The target was a DUF3850 domain-containing protein.

Target sequence: MNPSDSINLRFDHKLKILPEYYYAVEDGRKTFEIRKNDRGFHLGQTVLLQKHSESRYTGDNILVEITYMTDYEQKDGYVVFGFRKLFEIPGKFNDEEEQSDE

Starting binder sequence: QSIEDFEEDEEEAMEELLAGVKSPRARRIIRRFMRRQVRLLKKRAIGRGTTYRQFRRIIRSNNRSIIRLYQSGRIVVLTASQ

Folding the sequences together gives this model.
Amino acid sequence: MNPSDSINLRFDHKLKILPEYYYAVEDGRKTFEIRKNDRGFHLGQTVLLQKHSESRYTGDNILVEITYMTDYEQKDGYVVFGFRKLFEIPGKFNDEEEQSDE
Amino acid sequence: QSIEDFEEDEEEAMEELLAGVKSPRARRIIRRFMRRQVRLLKKRAIGRGTTYRQFRRIIRSNNRSIIRLYQSGRIVVLTASQ
């Protein structure tokens, strides 16, 4: 509605996260993810964790910043990245579906 | 303290953070964004029974992050007012 006065949030990656794990991140109990590194995760990048259940996004998101990475004892191609929470973004992004293929 | 009165109770704290945004236009836009985020998070908090103190902590943390992300270029204020 107000694109000339709006805000664009930049982030490096989007990841789906099941509600159980989303709540753990929200509460500060979960500060890491284990993922196939098919997207090239790096320290300092930001990741939008999108709550996703039963083939749909619920509208809740949390933006995090990667603060640690390791592939120790991981299956080939997988990484563990640690993160800190930056802020919660309620609801869907206001912009239309730029990432319709997620 | 009621979450429904949050904006009135916390206006000064928000304005203190916004004072760090030098552009008056950016300050106005970020203020509007912050207020919108508060409204959305308020609806969620009421539905969850979040306490006023917990909600305030979330909002203050969010607002600090918004300023930090703006200053680092990860939140960009769109200036197409042509």

All structures and effects described here were computed predictions, and none was confirmed by experiment.

The first variant, R44I, replaced an arginine in the binder's second helix that formed salt bridges with target E26, D60 and E88. The prediction marked it as probably a worse binder than the starting design, which remained the running best. I44 rested against target P90 but made none of the salt bridges. One hydrophobic contact was apparently a poor trade for a positive charge among three acidic side chains.

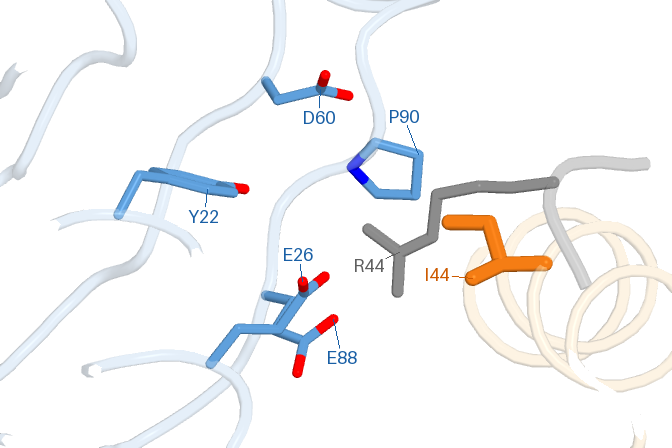
Binder mutation R44I, with the old side chain in gray, the new one in orange, and target Y22, E26, D60, E88 and P90 in blue. Throughout, dashed lines are the polar contacts of just the one model drawn; some don't hold up in repeat predictions, and the text doesn't count them.

A80L enlarged a loop residue near the binder's C-terminus that only grazed target S4. With this mutation in place, the binder was predicted to bind about as before, and A80 was kept. The leucine merely brushed target N2, so it probably found no surface to bury itself against.

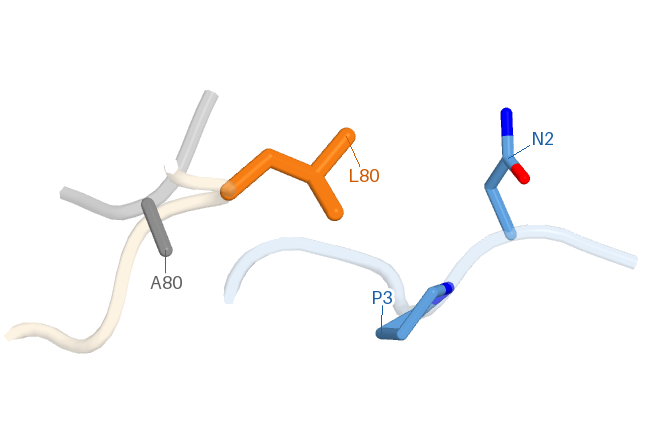
Binder mutation A80L beside target N2 and P3.

L69H changed a leucine in the binder's third helix that lay against target F87. As a result, predicted affinity was lost, and the mutation was dropped. H69 touched target L86 and F87, while binder Q37 reached target P90 and binder N62 lost its packing against target F87. The more polar histidine probably suited this hydrophobic patch less well than leucine did.

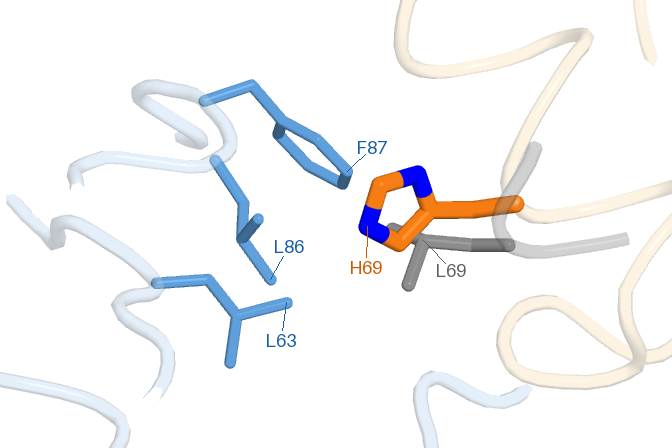
Binder mutation L69H with target L63, L86 and F87.

R32Q removed a charge from the second helix, where the arginine made only glancing contact with target N2. When introduced into the binder, it had essentially no effect on predicted binding and was not retained. Q32 leaned on target P3, binder I75 exchanged target I7 for F87, and binder L78 picked up target I7. These shifts seemingly balanced out or mattered little.

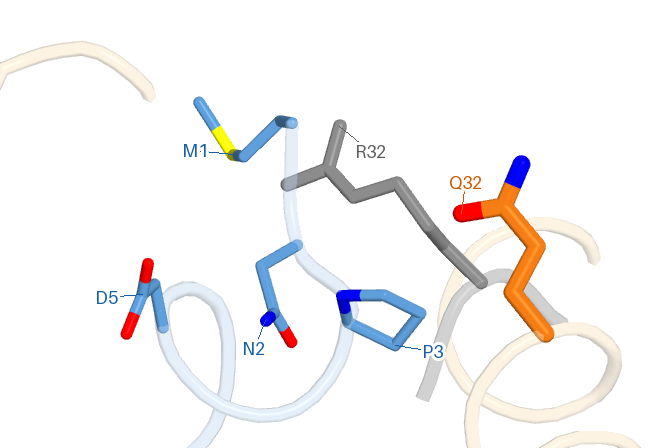
Binder mutation R32Q near target M1, N2, P3 and D5.

F33I replaced an aromatic residue in the second helix that packed against target I7. The variant was assessed as probably a worse binder, so F33 stayed. I33 still touched target I7, but binder I29 no longer did, and binder R44 added contact with target E26. The smaller, branched side chain may have filled the space beside the target's N-terminal segment less completely than the ring.

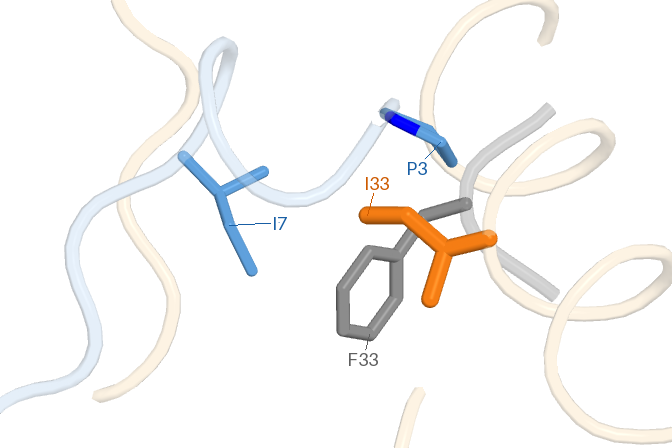
Binder mutation F33I with target P3 and I7.

V76W altered the binder's strand, where valine made a backbone hydrogen bond with target N8 and lay against target R10. Once it carried tryptophan, the binder was expected to hold the target more loosely, and the variant was set aside. W76 kept the backbone bond and touched target N8, L9 and R10. Binder G73 also gained a hydrogen bond to target R10, and binder I75 met target F87. These added contacts did not explain the decline.

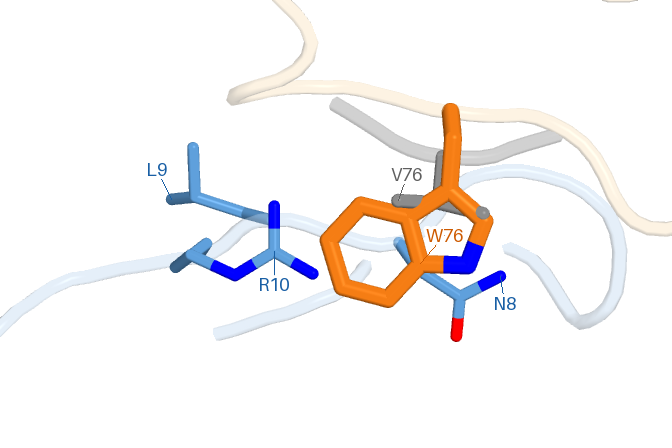
Binder mutation V76W alongside target N8, L9 and R10.

V77Y changed the next strand residue, which scarcely reached target S6 and I7. The mutation cost predicted affinity and was not carried forward. Y77 only skimmed target S6, while binder I75 gained contact with target F87. The contacts offered no clear cause, although a β-branched valine may have supported the strand better.

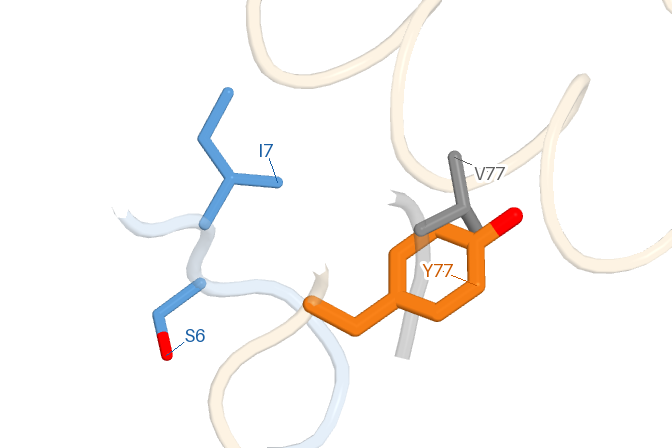
Binder mutation V77Y near target S6 and I7.

L78E put a charge in the loop after the strand, where leucine packed against target S6 and N8 and shared a backbone hydrogen bond with that serine. In this binder, the mutation impaired modelled binding, and L78 was retained. E78 kept the backbone bond and added a hydrogen bond to target N8, but stopped packing against target S6. The new polar bond probably did not repay the loss of leucine's nonpolar surface.

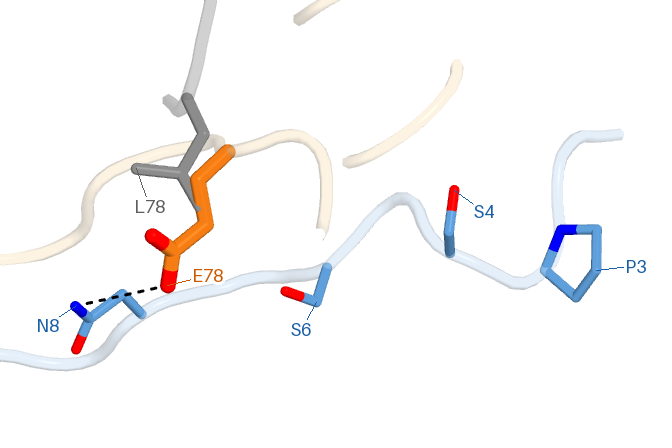
Binder mutation L78E with target P3, S4, S6 and N8.

N62L replaced a third-helix asparagine that touched target F87 and hydrogen-bonded to the backbone of target E88. The prediction pointed to a far worse binder, leaving the starting design as the running best. L62 still touched target F87, but its side chain could not form the hydrogen bond. Binder S65 also lost its bond to the backbone of target L86, and binder L41 left target P90. Despite new contacts, including a salt bridge from binder R48 to target D27, the loss of these polar anchors probably unsettled the fit.

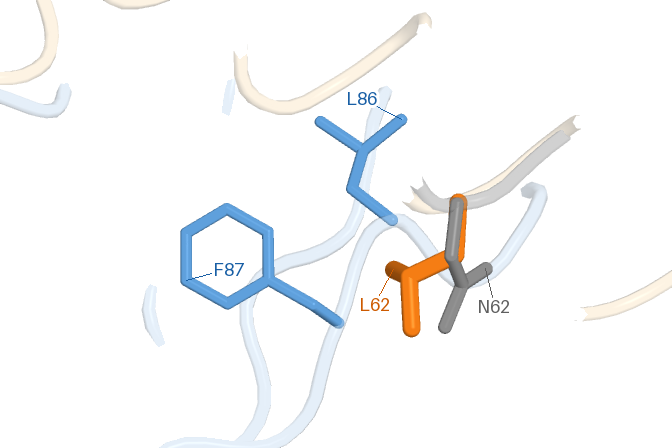
Binder mutation N62L beside target L86 and F87, with the old binder superimposed on the new pose.

V76E placed an acid at the strand position where valine paired with the backbone of target N8 and touched target R10. With this change, the binder was predicted to bind more tightly, and the variant became the running best. E76 preserved both contacts and added a hydrogen bond to target N8 and a salt bridge with target R10. Binder R74 also gained a salt bridge with target E65. These polar contacts may have helped, though the comparison did not show that they were required.

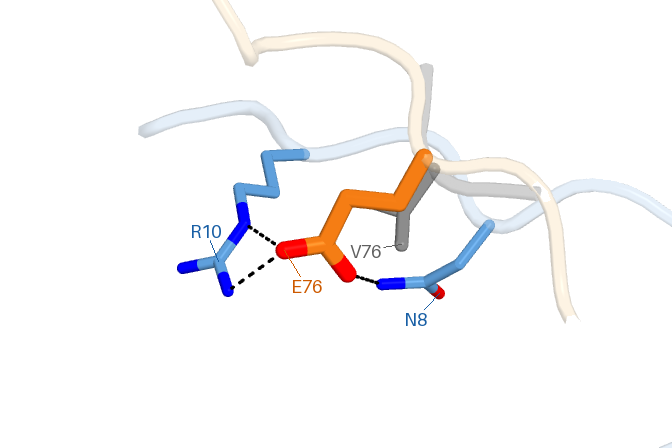
Binder mutation V76E with target N8 and R10.

L78H, made on the V76E background, replaced the loop leucine that now lay against target S6, I7 and N8. Computed affinity fell as a result, and the leucine stayed. H78 held the backbone bond to target S6 but lost the packing. Binder A80 gained a hydrogen bond to target D5, and binder R74 lost its bridge to target E65. Together with L78E, this suggested that the position needed a nonpolar side chain as well as backbone pairing.

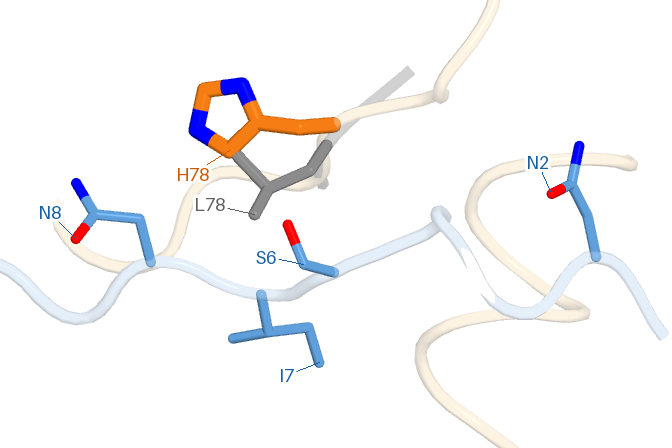
Binder mutation L78H near target N2, S6, I7 and N8.

R44N shortened and neutralized the second-helix arginine, which bridged to target E26 and E88 in the running best. Introducing it weakened predicted binding, so it was discarded. N44 came only marginally within reach of target D60 and P90. Both a hydrophobic and a neutral polar replacement had now fared worse, which implied that arginine's length and charge mattered here.

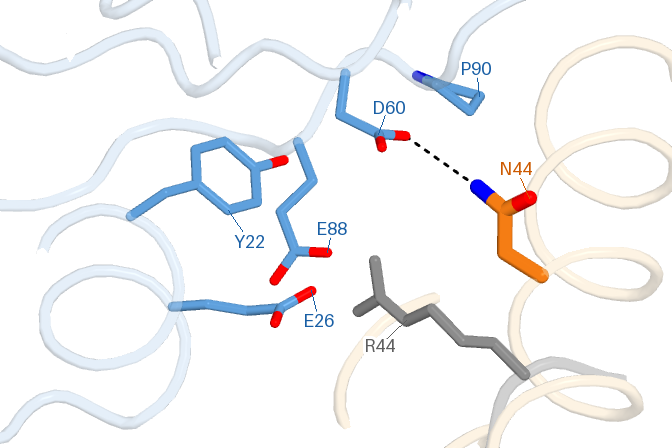
Binder mutation R44N with target Y22, E26, D60, E88 and P90.

N62E changed the third-helix asparagine that rested on target F87 and bonded to the backbone of target E88. This variant was rated as probably a better binder, making V76E+N62E the running best. E62 kept both interactions, despite sitting near the like charge of target E88. Binder F33 gained contact with target F93 and binder R44 with target E26, while binder R48 was no longer close to the like-charged target K51. Contacts from binder S65 to target F87 and from binder R74 to target E65 disappeared. Keeping the hydrogen bond probably distinguished glutamate from leucine, whereas its edge over asparagine may have come from the surrounding shifts.

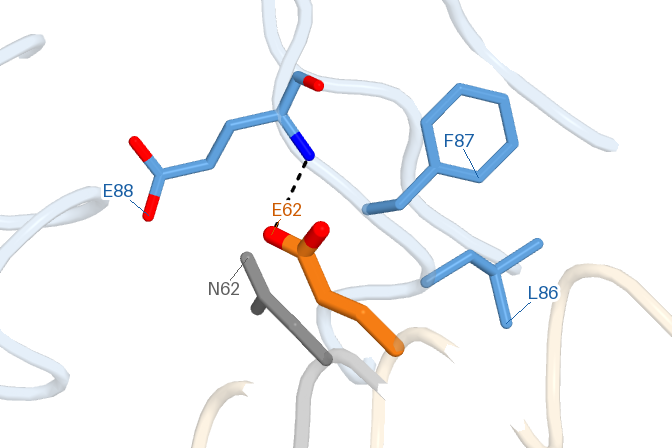
Binder mutation N62E alongside target L86, F87 and E88.

R68E reversed the charge of a third-helix arginine that sat close to the positively charged target R84. The resulting binder was expected to bind much as before, and R68 was kept. E68 formed a salt bridge with target R84, but binder F33 and Q37 both lost contact with target F93. Those losses may have offset the charge pairing, or the bridge may have been worth little.

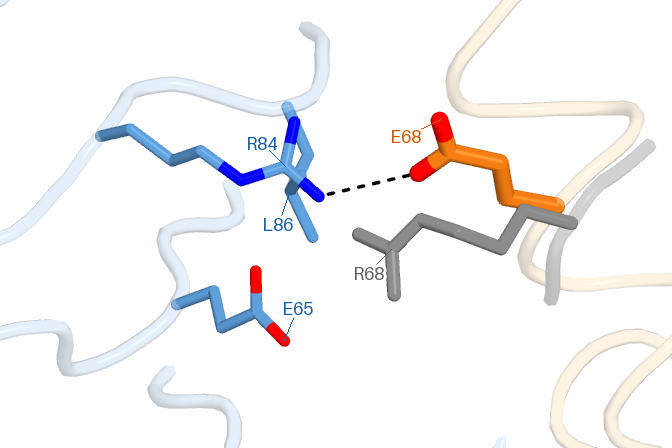
Binder mutation R68E near target E65, R84 and L86.

E76I replaced the strand glutamate, which in the running best made a backbone bond and a further hydrogen bond with target N8 but no longer bridged to target R10. Predicted affinity was neither clearly gained nor lost, so E76 remained. I76 kept the backbone bond and lay against target R10. Binder I29 reached target S6, while binder F33 and Q37 parted from target F93. Packing by a strand-favoring isoleucine could apparently stand in for glutamate's polar contacts.

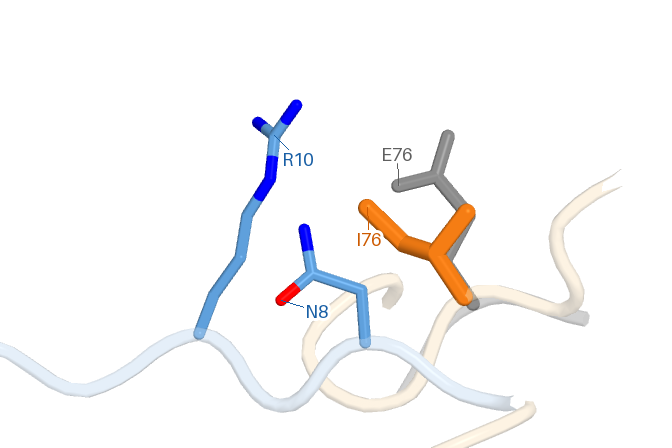
Binder mutation E76I with target N8 and R10.

Q37R lengthened a second-helix residue that hydrogen-bonded to the backbone of target E88 and touched target F93. When added to this binder, it improved predicted binding and was carried forward. R37 kept both contacts and also packed against target F87. Binder E62 gained a salt bridge with target K85 and no longer sat close to the charge of target E88, while binder L69 reached target L63. Arginine probably helped by laying its long side chain against the aromatic rings and bringing positive charge to an acidic neighborhood.

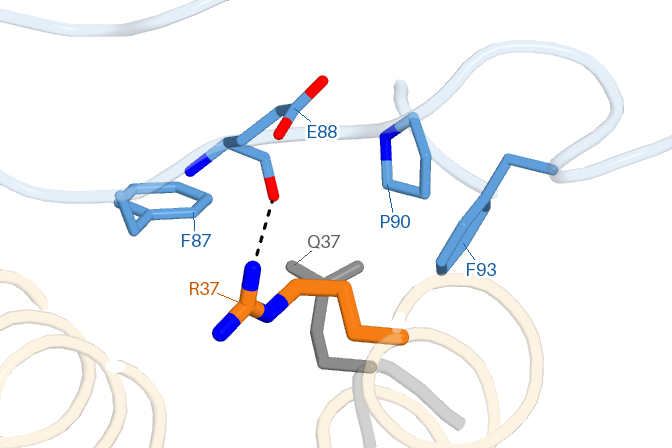
Binder mutation Q37R with target F87, E88, P90 and F93.

The best design overall was V76E+N62E+Q37R. It was predicted to bind far better than the starting design, and its interface was modelled with confidence.

Final binder sequence: QSIEDFEEDEEEAMEELLAGVKSPRARRIIRRFMRRRVRLLKKRAIGRGTTYRQFRRIIRSENRSIIRLYQSGRIEVLTASQ

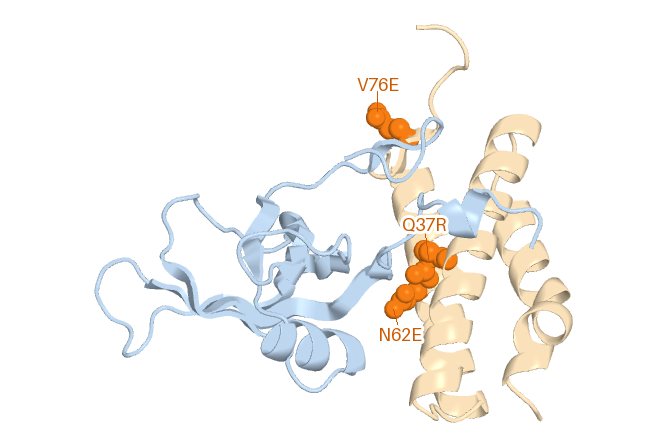
The final complex, with the target in pale blue, the binder in pale orange, and the side chains changed by V76E+N62E+Q37R as orange spheres.

The predictions favored a binder that engaged two stretches of this target. Along target K85 to F93, they preferred side chains at binder positions 37 and 62 that could both pack against target F87 and hydrogen-bond to the backbone of target E88, with arginine and glutamate, respectively, doing best. They also favored an aromatic ring at binder position 33, leucine at 69, and a long, positive side chain at 44 to reach target E26 and E88.

Along target S6 to R10, the predictions favored backbone pairing through binder positions 74, 76 and 78, with leucine at 78 and either glutamate or isoleucine at 76. The mutations tried at binder positions 32, 68 and 80 made little difference. The changes predicted to weaken binding were large aromatics at binder positions 76 and 77, polar replacements for the leucines at 69 and 78, loss of the ring at 33 or the charge at 44, and above all leucine in place of the hydrogen-bonding side chain at 62.